Antibody variants against a Shewanella HPt domain-containing protein

The target, an HPt domain-containing protein from Shewanella: MDTKSIINNELTLALSTFFEQYSQEQQLRLRSTLIAELQRLRLELEKCESNDCFKALTHQFVGIARYLQLKNTVPMANSCDQEQLKHQLSDLLNAVMDYVNER

The starting antibody Fv, numbered sequentially along each chain: VH: QVQLVQSGAEVKKPGSSVKVSCKASGGDFLSYDIHWVRQAPGQGLEWMGIIIPLLGITYYNQRFKGRVTITADESTSTAYMELSSLRSEDTAVYYCARSGGFGPGGGPLDVWGQGTLVTVSS VL: DIVMTQTPLSLSVTPGQPASISCRSSQSLVDSFGELLLHWYLQKPGQSPQLLIYEASKRASGVPDRFSGSGSGTDFTLKISRVEAEDVGVYYCMQTLQRPYTFGQGTKLEIK

Predicted complex (target, then binder):
């Protein structure tokens, strides 16, 4: 039942690499703000019924992925349909929520 | 919906300092990066520096040789730019502008303050 | 520092006619994700600059579709399909690939 917790190793490694650049206080602020933004995007994507809405939400998600230096996520998100984007977004949100500074 | 409101015009003597404020409203202040850009009379735009309030990091244009200091106060959602050792060629309009905090590094300046005229004369 | 060069520096246009402004950078503005970090601003008389086009070709919110941007690498163009009186002002390109961020010299657009 924990197969979903065995996540994309590249995503987990990329997030660890990103967060480790910052102090523990900075990591806490980054993580909290990222969770809030990703949760907002998820809610808006669930309500999204137009191509213009979808393009706008894709652009916002790609912005977050670029900020996190997620080199594989950015090109994948730019080619997603709406269901694929929902999966990408959920995977990233879960990975950020599950991130623990082991130090 | 985000707005940036700057402090009022100032007249300064050479050798003194000026501190310009930029109050943000709307959105989450920690999700903004705040830039300072100046424009001398009849001239183009010159980027002075950036603060990333979420991370407490600043970067400056080396042209100002340590005369510029950019700070932020999270509790008031206000950024500040201080320019010291003022000279007559520092007479300019000083703008604050934001880029989205979770956009790509190097995002556009999508919201600008109204500008603050600083006049340096003896 | 990346040098941004605009041409022309001044442009006088009859209302309803098209206008085209060029911006050239001293080095490529493509980032590691393949995006062009070149933006266009309009500063109307007595106003702050306002964003028109970001990432070379994307229109900012509320910008009329008569404005379009294009380009690749080091050469960028802003086009106005039909100039209106409200379009007067100074147009600037800006790069945000590399600090210090830099602007072109500006192109003043006037109505004949």
């Amino acid at each position: 039942m924990d197969t979903k917790s065995i996540i994309n190793n590249e995503l987990t490694l990329a997030l660890s690499t990103f967060f480790e650049q910052y102090s523990q206080e900075q990591q806490l602020r980054l993580r909290s703000t990222l969770i809030a933004e990703l949760q907002r995007l998820r809610l808006e994507l669930e309500k999204c019924e137009s191509n213009d809405c979808f393009k706008a939400l894709t652009h916002q998600f790609v912005g977050i992925a670029r900020y996190l230096q997620l080199k594989n996520t950015v090109p994948m998100a730019n080619s997603c349909d709406q269901e694929q984007l929902k999966h990408q977004l959920s995977d990233l949100l879960n990975a950020v929520m599950d991130y623990v500074n082991e130090r | 919906q985000v707005q940036l409101v700057q402090s009022g015009a100032e007249v300064k003597k050479p050798g003194s300092s000026v501190k310009v404020s930029c109050k943000a409203s709307g959105g989450d202040f920690l999700s903004y990066d705040i830039h300072w850009v100046r424009q001398a009379p009849g001239q183009g735009l010159e980027w002075m520096g950036i603060i990333i309030p979420l991370l407490g990091i600043t970067y400056y244009n080396q042209r100002f040789k340590g005369r510029v200091t950019i700070t932020a106060d999270e509790s008031t959602s206000t950024a500040y730019m201080e320019l010291s050792s003022l000279r007559s060629e520092d007479t300019a309009v000083y703008y604050c502008a934001r880029s989205g905090g979770f956009g790509p590094g190097g995002g556009p300046l999508d919201v600008w303050g109204q500008g603050t005229l600083v006049t340096v004369s003896s | 520092d990346i040098v941004m060069t605009q041409t022309p520096l001044s442009l006088s246009v009859t209302p309803g006619q098209p206008a085209s402004i060029s911006c050239r950078s001293s080095q490529s503005l493509v980032d590691s994700f393949g995006e062009l970090l070149l933006h266009w601003y309009l500063q109307k008389p007595g106003q702050s600059p306002q964003l028109l086009i970001y990432e070379a070709s994307k229109r900012a919110s509320g910008v009329p579709d008569r404005f379009s941007g294009s380009g690749s690498g080091t050469d960028f163009t802003l086009k106005i399909s039909r100039v209106e009186a409200e379009d007067v002002g100074v147009y600037y390109c800006m790069q945000t690939l590399q600090r210090p961020y830099t602007f072109g010299q500006g192109t003043k657009l006037e109505i004949k």

All structures and binding effects described here are computed predictions rather than measurements.

1. What does tyrosine in place of heavy Gly100, in CDR-H3, do to the starting design? Prediction: It is expected to boost binding. Glycine has no steady contact with the target, whereas tyrosine lies against target Glu37 and hydrogen-bonds to it. A ring tipped with a hydroxyl probably supplies both the reach and the donor that this helical glutamate can use. This variant becomes the running best.

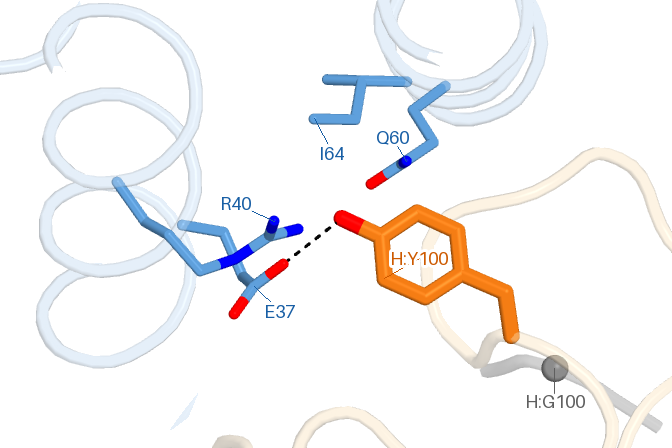
Tyrosine (orange) in place of heavy Gly100 (gray), with target Glu37, Arg40, Gln60 and Ile64 in blue. In every panel, a dashed line is a polar contact in that particular model; only those that persist from model to model count as bonds in the text.

2. How does tryptophan in place of heavy Phe102, in the same loop, compare with the running best? Prediction: Modelled binding is about the same. Both rings nestle against target Thr33, Leu34, Glu37 and Tyr67, and both residues make a backbone-to-backbone hydrogen bond with target Ile64. Tryptophan adds packing against target Leu30 and Ile64 to no evident benefit, so phenylalanine stays.

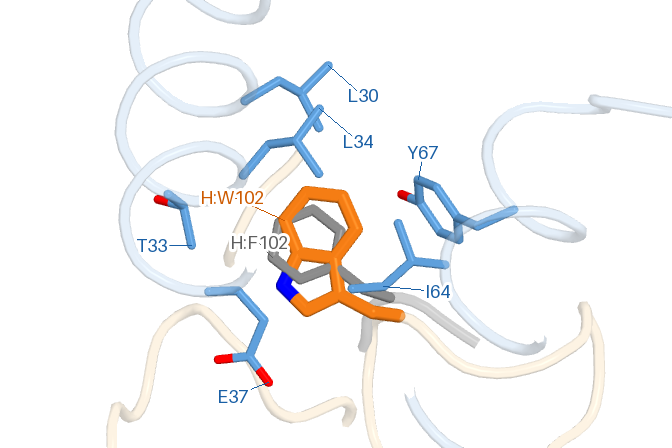
Tryptophan in place of heavy Phe102, among target Leu30, Thr33, Leu34, Glu37, Ile64 and Tyr67.

3. What follows from glutamine in place of heavy Pro104, in CDR-H3? Prediction: The substitution is predicted to impair binding. Proline rests on target Gly63 and Arg66, while glutamine meets target Tyr67 instead. Despite new contacts elsewhere, light Glu35 loses its salt bridge to target Arg66, and heavy Pro53 its backbone hydrogen bond to target Arg29. Proline's rigidity may help hold the wider interface in register.

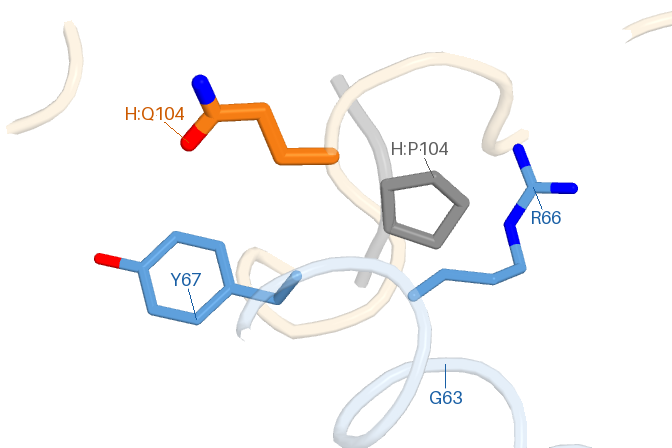
Glutamine in place of heavy Pro104, beside target Gly63, Arg66 and Tyr67.

4. What happens with tyrosine in place of heavy Asp28, glycine in place of heavy Leu55 and threonine in place of light Tyr54? Prediction: Together they are expected to diminish binding greatly. In the running best, heavy Asp28 lies near target Glu37, and light Tyr54 leans on target His59. Heavy Leu55 touches target Tyr22 and Leu30, with a backbone hydrogen bond to target Gln26. The variant cannot be placed reliably; lost packing is a plausible cause, but no single substitution can be blamed.

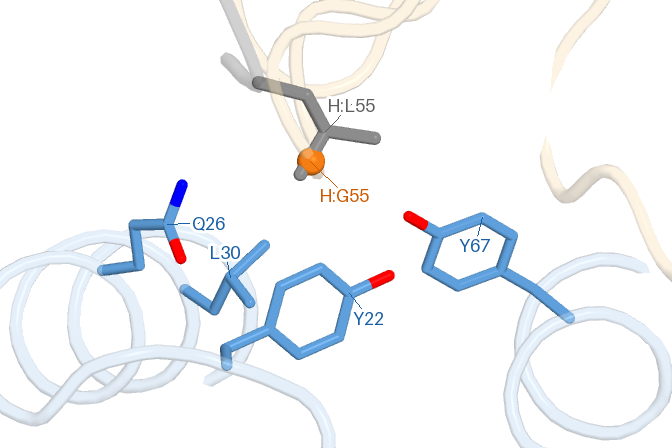
Glycine in place of heavy Leu55, with target Tyr22, Gln26, Leu30 and Tyr67.

5. Does valine in place of heavy Leu30, in CDR-H1, make a difference? Prediction: Binding is diminished in the model. Either side chain only grazes target Arg29 and Thr33, so the direct contacts explain little. Heavy Leu54 does lose its backbone hydrogen bond to target Arg29, suggesting that the shorter, beta-branched valine unsettles the neighbouring loop.

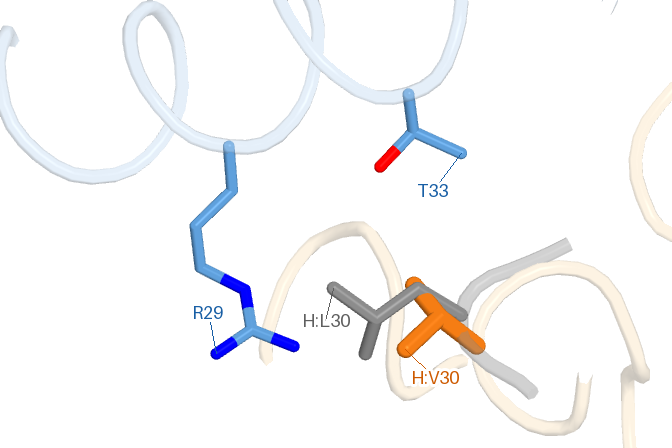
Valine in place of heavy Leu30, near target Arg29 and Thr33.

6. What comes of methionine in place of heavy Tyr100, glycine in place of light Glu35 and leucine in place of light Tyr54? Prediction: The combination is predicted to impair binding severely. It removes the side chains that hydrogen-bond to target Glu37, pair with target Arg66 and rest on target His59, respectively. The new contacts are uncertain, and the cost cannot be divided among the substitutions.

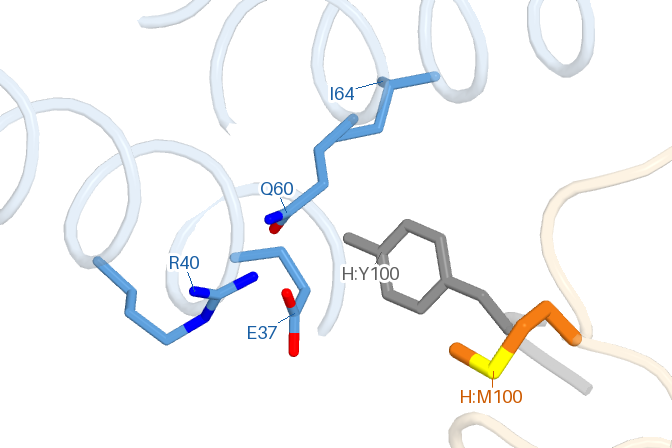
Methionine in place of heavy Tyr100, with target Glu37, Arg40, Gln60 and Ile64.

7. How does tyrosine in place of heavy Leu55, in CDR-H2, fare? Prediction: Computed binding is sharply diminished. Leucine fits against Tyr22 in a target loop and Leu30 in a target helix, while its backbone bonds to target Gln26. No dependable arrangement emerges for tyrosine, whose long, rigid ring may be too bulky for this spot.

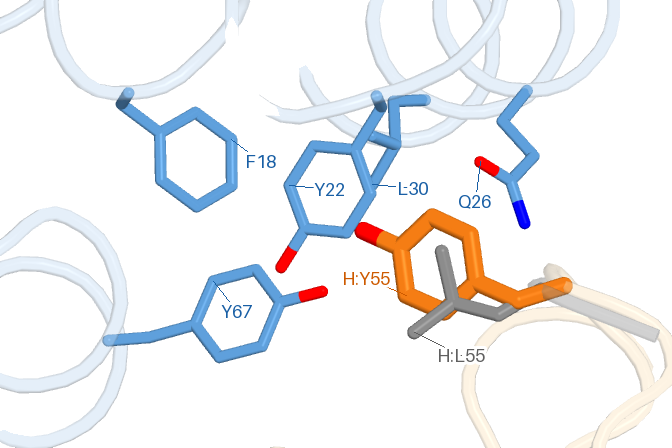
Tyrosine in place of heavy Leu55, overlaid on the earlier pose, with target Phe18, Tyr22, Gln26, Leu30 and Tyr67.

8. What about glutamate in place of heavy Leu54, tyrosine in place of heavy Gly103 and tyrosine in place of light Glu55? Prediction: This set is expected to impair binding. Beforehand, heavy Leu54 covers target Arg29, Leu30 and Thr33, heavy Gly103 brushes target Gly63 and Tyr67, and light Glu55 forms a salt bridge with target Arg66. The variant's position on the target is unclear. Burying a charge, crowding the loop and breaking the ion pair could each contribute.

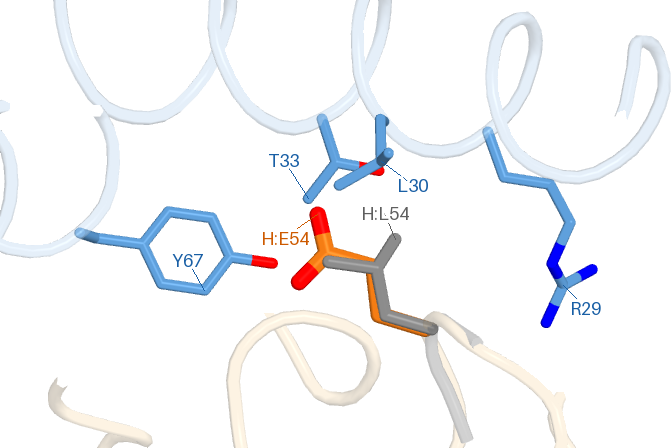
Glutamate in place of heavy Leu54, overlaid on the earlier pose, with target Arg29, Leu30, Thr33 and Tyr67.

9. What is the effect of tyrosine in place of heavy Pro104? Prediction: It is predicted to diminish binding. Packing shifts from target Gly63 and Arg66 to target Arg66 and Tyr67. Some packing is gained elsewhere, but heavy Leu54, Leu55 and Phe102 lose their backbone hydrogen bonds to the target, and light Arg59 approaches the like-charged target Lys55. As with glutamine, the loop seems to miss proline's constraint.

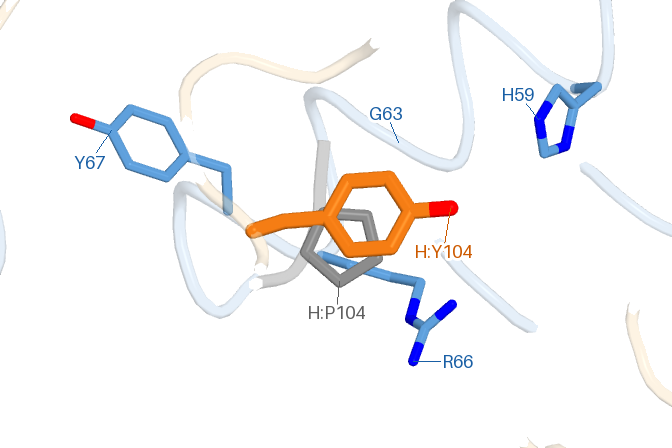
Tyrosine in place of heavy Pro104, beside target His59, Gly63, Arg66 and Tyr67.

10. How does the design respond to proline in place of light Glu35, in CDR-L1? Prediction: Modelled binding is greatly impaired. Glutamate lies along target Arg66 and forms a salt bridge with it. Proline offers no charge and may distort the loop, though the resulting complex is too uncertain to show which matters more.

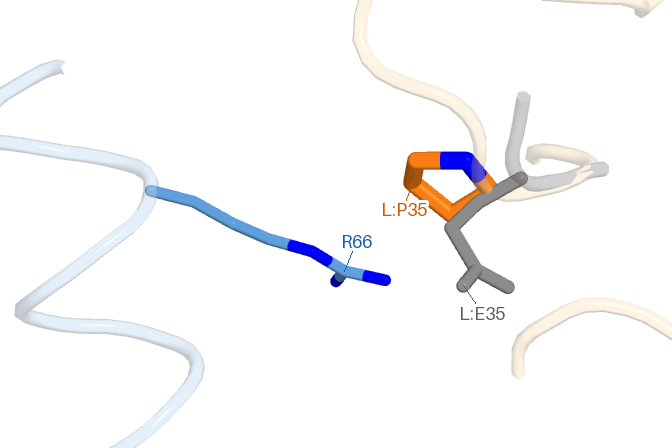
Proline in place of light Glu35, overlaid on the earlier pose, with target Arg66.

11. What does valine in place of heavy Phe102 do? Prediction: It is expected to diminish binding markedly. Phenylalanine spans target Thr33, Leu34, Glu37 and Tyr67, whereas the valine variant has no trustworthy placement. Since tryptophan is tolerated, this helical surface appears to need the reach of a large ring, beyond hydrophobicity alone.

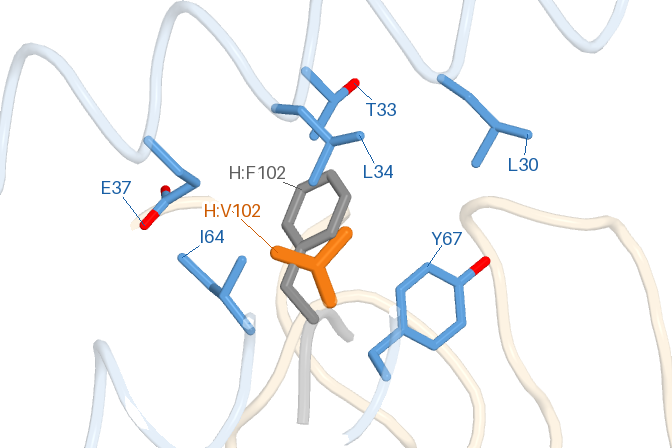
Valine in place of heavy Phe102, among target Leu30, Thr33, Leu34, Glu37, Ile64 and Tyr67.

12. What results from glutamate in place of heavy Tyr100? Prediction: Binding is severely impaired in the model. The ring and its hydrogen bond to target Glu37 are gone, and no reliable contacts can be assigned to the replacement. Setting one carboxylate beside another probably adds repulsion.

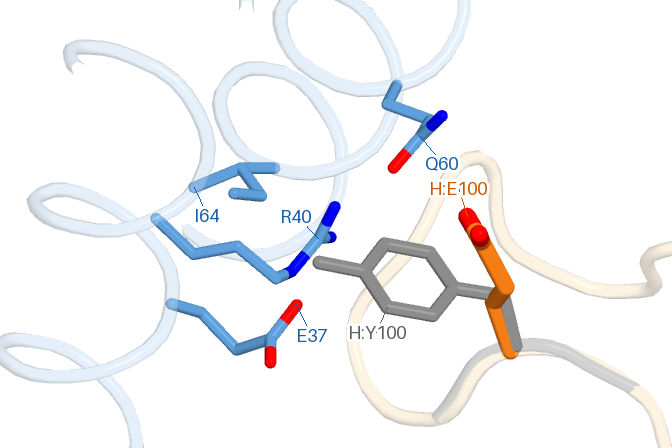
Glutamate in place of heavy Tyr100, overlaid on the earlier pose, with target Glu37, Arg40, Gln60 and Ile64.

13. How does isoleucine in place of heavy Asp28, in CDR-H1, compare? Prediction: The substitution is predicted to improve binding. Aspartate holds a negative charge near target Glu37, while isoleucine settles against target Ala36 and Glu37. Heavy Tyr100 also gains contact with target Gln60. Relief of repulsion and added packing may both help. This variant, which retains heavy Tyr100, becomes the running best.

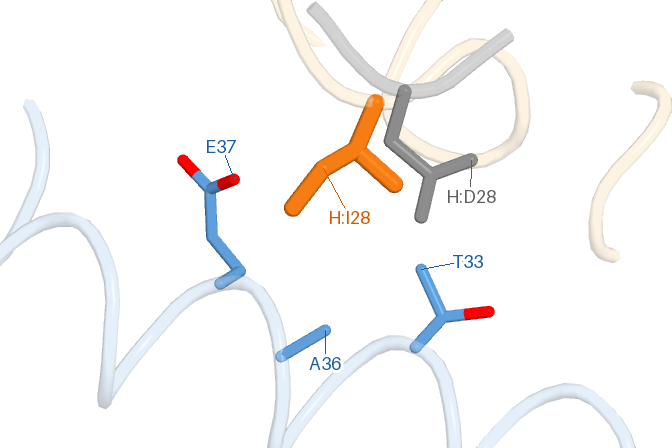
Isoleucine in place of heavy Asp28, near target Thr33, Ala36 and Glu37.

14. What changes with valine in place of heavy Leu55? Prediction: Computed binding is diminished. Valine keeps leucine's packing with target Tyr22 and Leu30 and the backbone hydrogen bond to target Gln26, so the contacts do not explain the difference. Leucine's length and branching may simply fit more snugly.

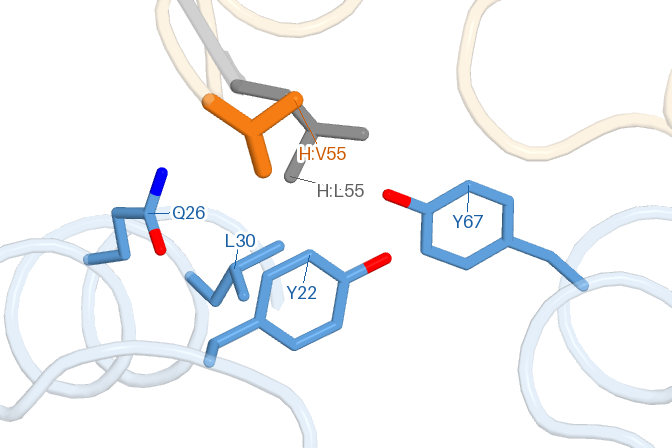
Valine in place of heavy Leu55, with target Tyr22, Gln26, Leu30 and Tyr67.

15. Does glutamine in place of light Phe33, in CDR-L1, matter? Prediction: Binding is expected to stay essentially level. Phenylalanine touches target Arg66 and Val74, and glutamine keeps only the arginine contact, which suggests that the contact with valine contributes little. The running best keeps phenylalanine.

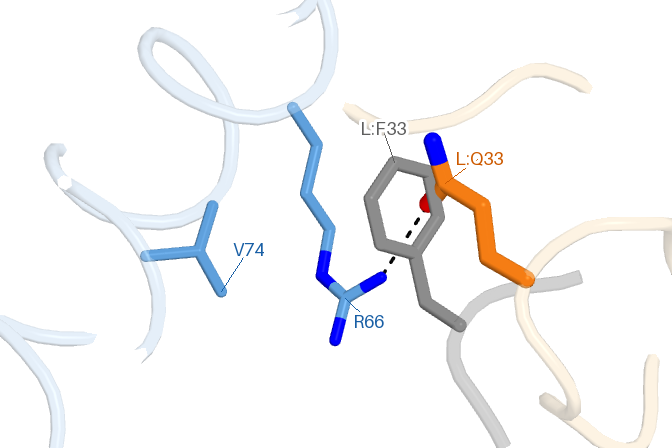
Glutamine in place of light Phe33, beside target Arg66 and Val74.

16. What happens with aspartate in place of heavy Ile28, isoleucine in place of heavy Leu55 and asparagine in place of light Phe33? Prediction: Jointly they are predicted to impair binding greatly. With no credible model of the complex, the reasons are tentative. Aspartate restores the charge that lay near target Glu37, isoleucine brings valine's beta-branching to target Tyr22 and Leu30, and asparagine may fall short of target Arg66. Their shares cannot be separated.

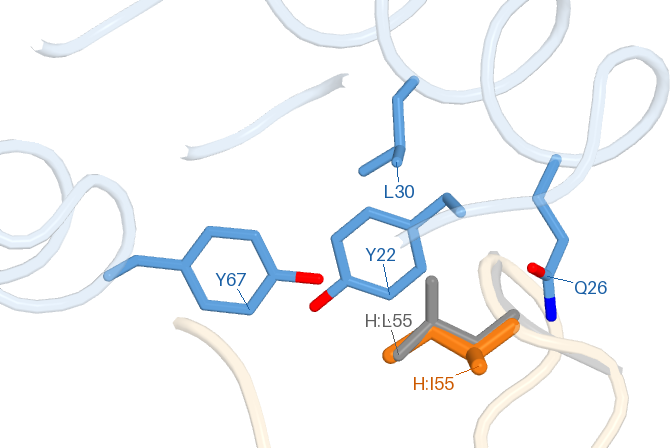
Isoleucine in place of heavy Leu55, overlaid on the earlier pose, with target Tyr22, Gln26, Leu30 and Tyr67.

17. What comes of histidine in place of heavy Ile28, alanine in place of heavy Gly101 and arginine in place of light Lys58? Prediction: Together they are expected to boost binding. Histidine trades isoleucine's contacts with target Ala36 and Glu37 for target Thr33, and alanine, like glycine, only skims target Tyr67. In CDR-L2, where lysine had no steady contact, arginine lies against target His59 and hydrogen-bonds to it. Heavy Ser31 gains a hydrogen bond to target Glu37 and heavy Leu30 meets target Arg29, while heavy Tyr100 leaves target Gln60 and heavy Pro104 leaves target Arg66. The new hydrogen bonds may explain the gain, but no substitution can be credited alone. All are carried forward.

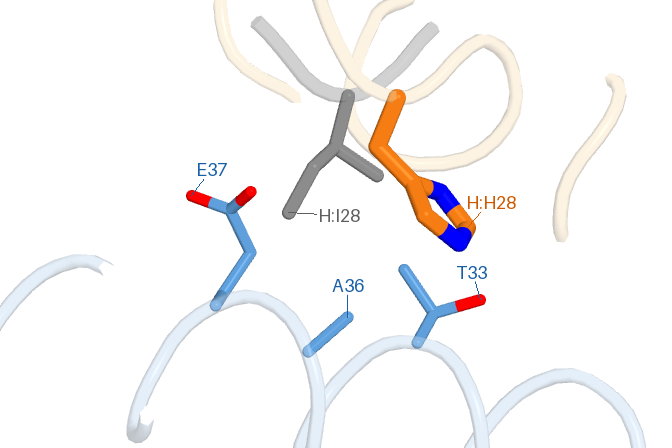
Histidine in place of heavy Ile28, near target Thr33, Ala36 and Glu37.

The overall best carries heavy His28, Tyr100 and Ala101 with light Arg58, and is predicted to bind far better than the start through a confidently modelled interface: VH: QVQLVQSGAEVKKPGSSVKVSCKASGGHFLSYDIHWVRQAPGQGLEWMGIIIPLLGITYYNQRFKGRVTITADESTSTAYMELSSLRSEDTAVYYCARSYAFGPGGGPLDVWGQGTLVTVSS VL: DIVMTQTPLSLSVTPGQPASISCRSSQSLVDSFGELLLHWYLQKPGQSPQLLIYEASRRASGVPDRFSGSGSGTDFTLKISRVEAEDVGVYYCMQTLQRPYTFGQGTKLEIK

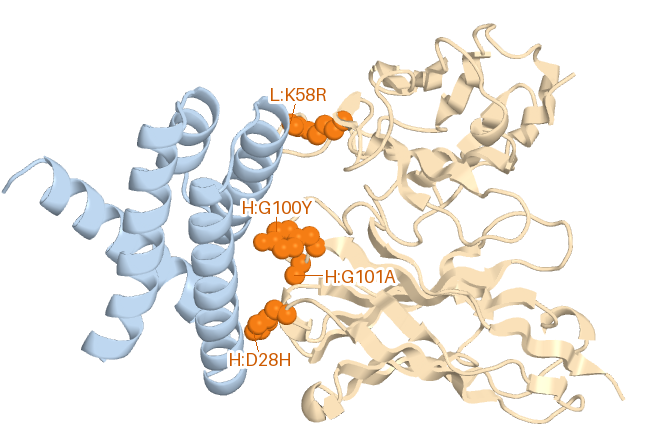
The whole final complex, with the target pale blue, the antibody pale orange and side chains that differ from the start as orange spheres.

Against this target, the predictions favor a large aromatic ring at heavy 102, lying across the helical surface around target Leu34 and Tyr67, and tyrosine at heavy 100 to hydrogen-bond with target Glu37. They prefer leucine at heavy 55 against target Tyr22 and Leu30, along with leucine at heavy 30 and proline at heavy 104, which probably support loop shape. Heavy Leu54 adds packing, and acidic side chains at light 35 and heavy 74 pair with target Arg66 and Arg29, respectively. An uncharged residue suits heavy 28, while arginine at light 58 reaches target His59 but is supported only in combination. The predictions argue against negative charge near target Glu37, a small side chain at heavy 102, a bulkier or beta-branched one at heavy 55, and proline at light 35.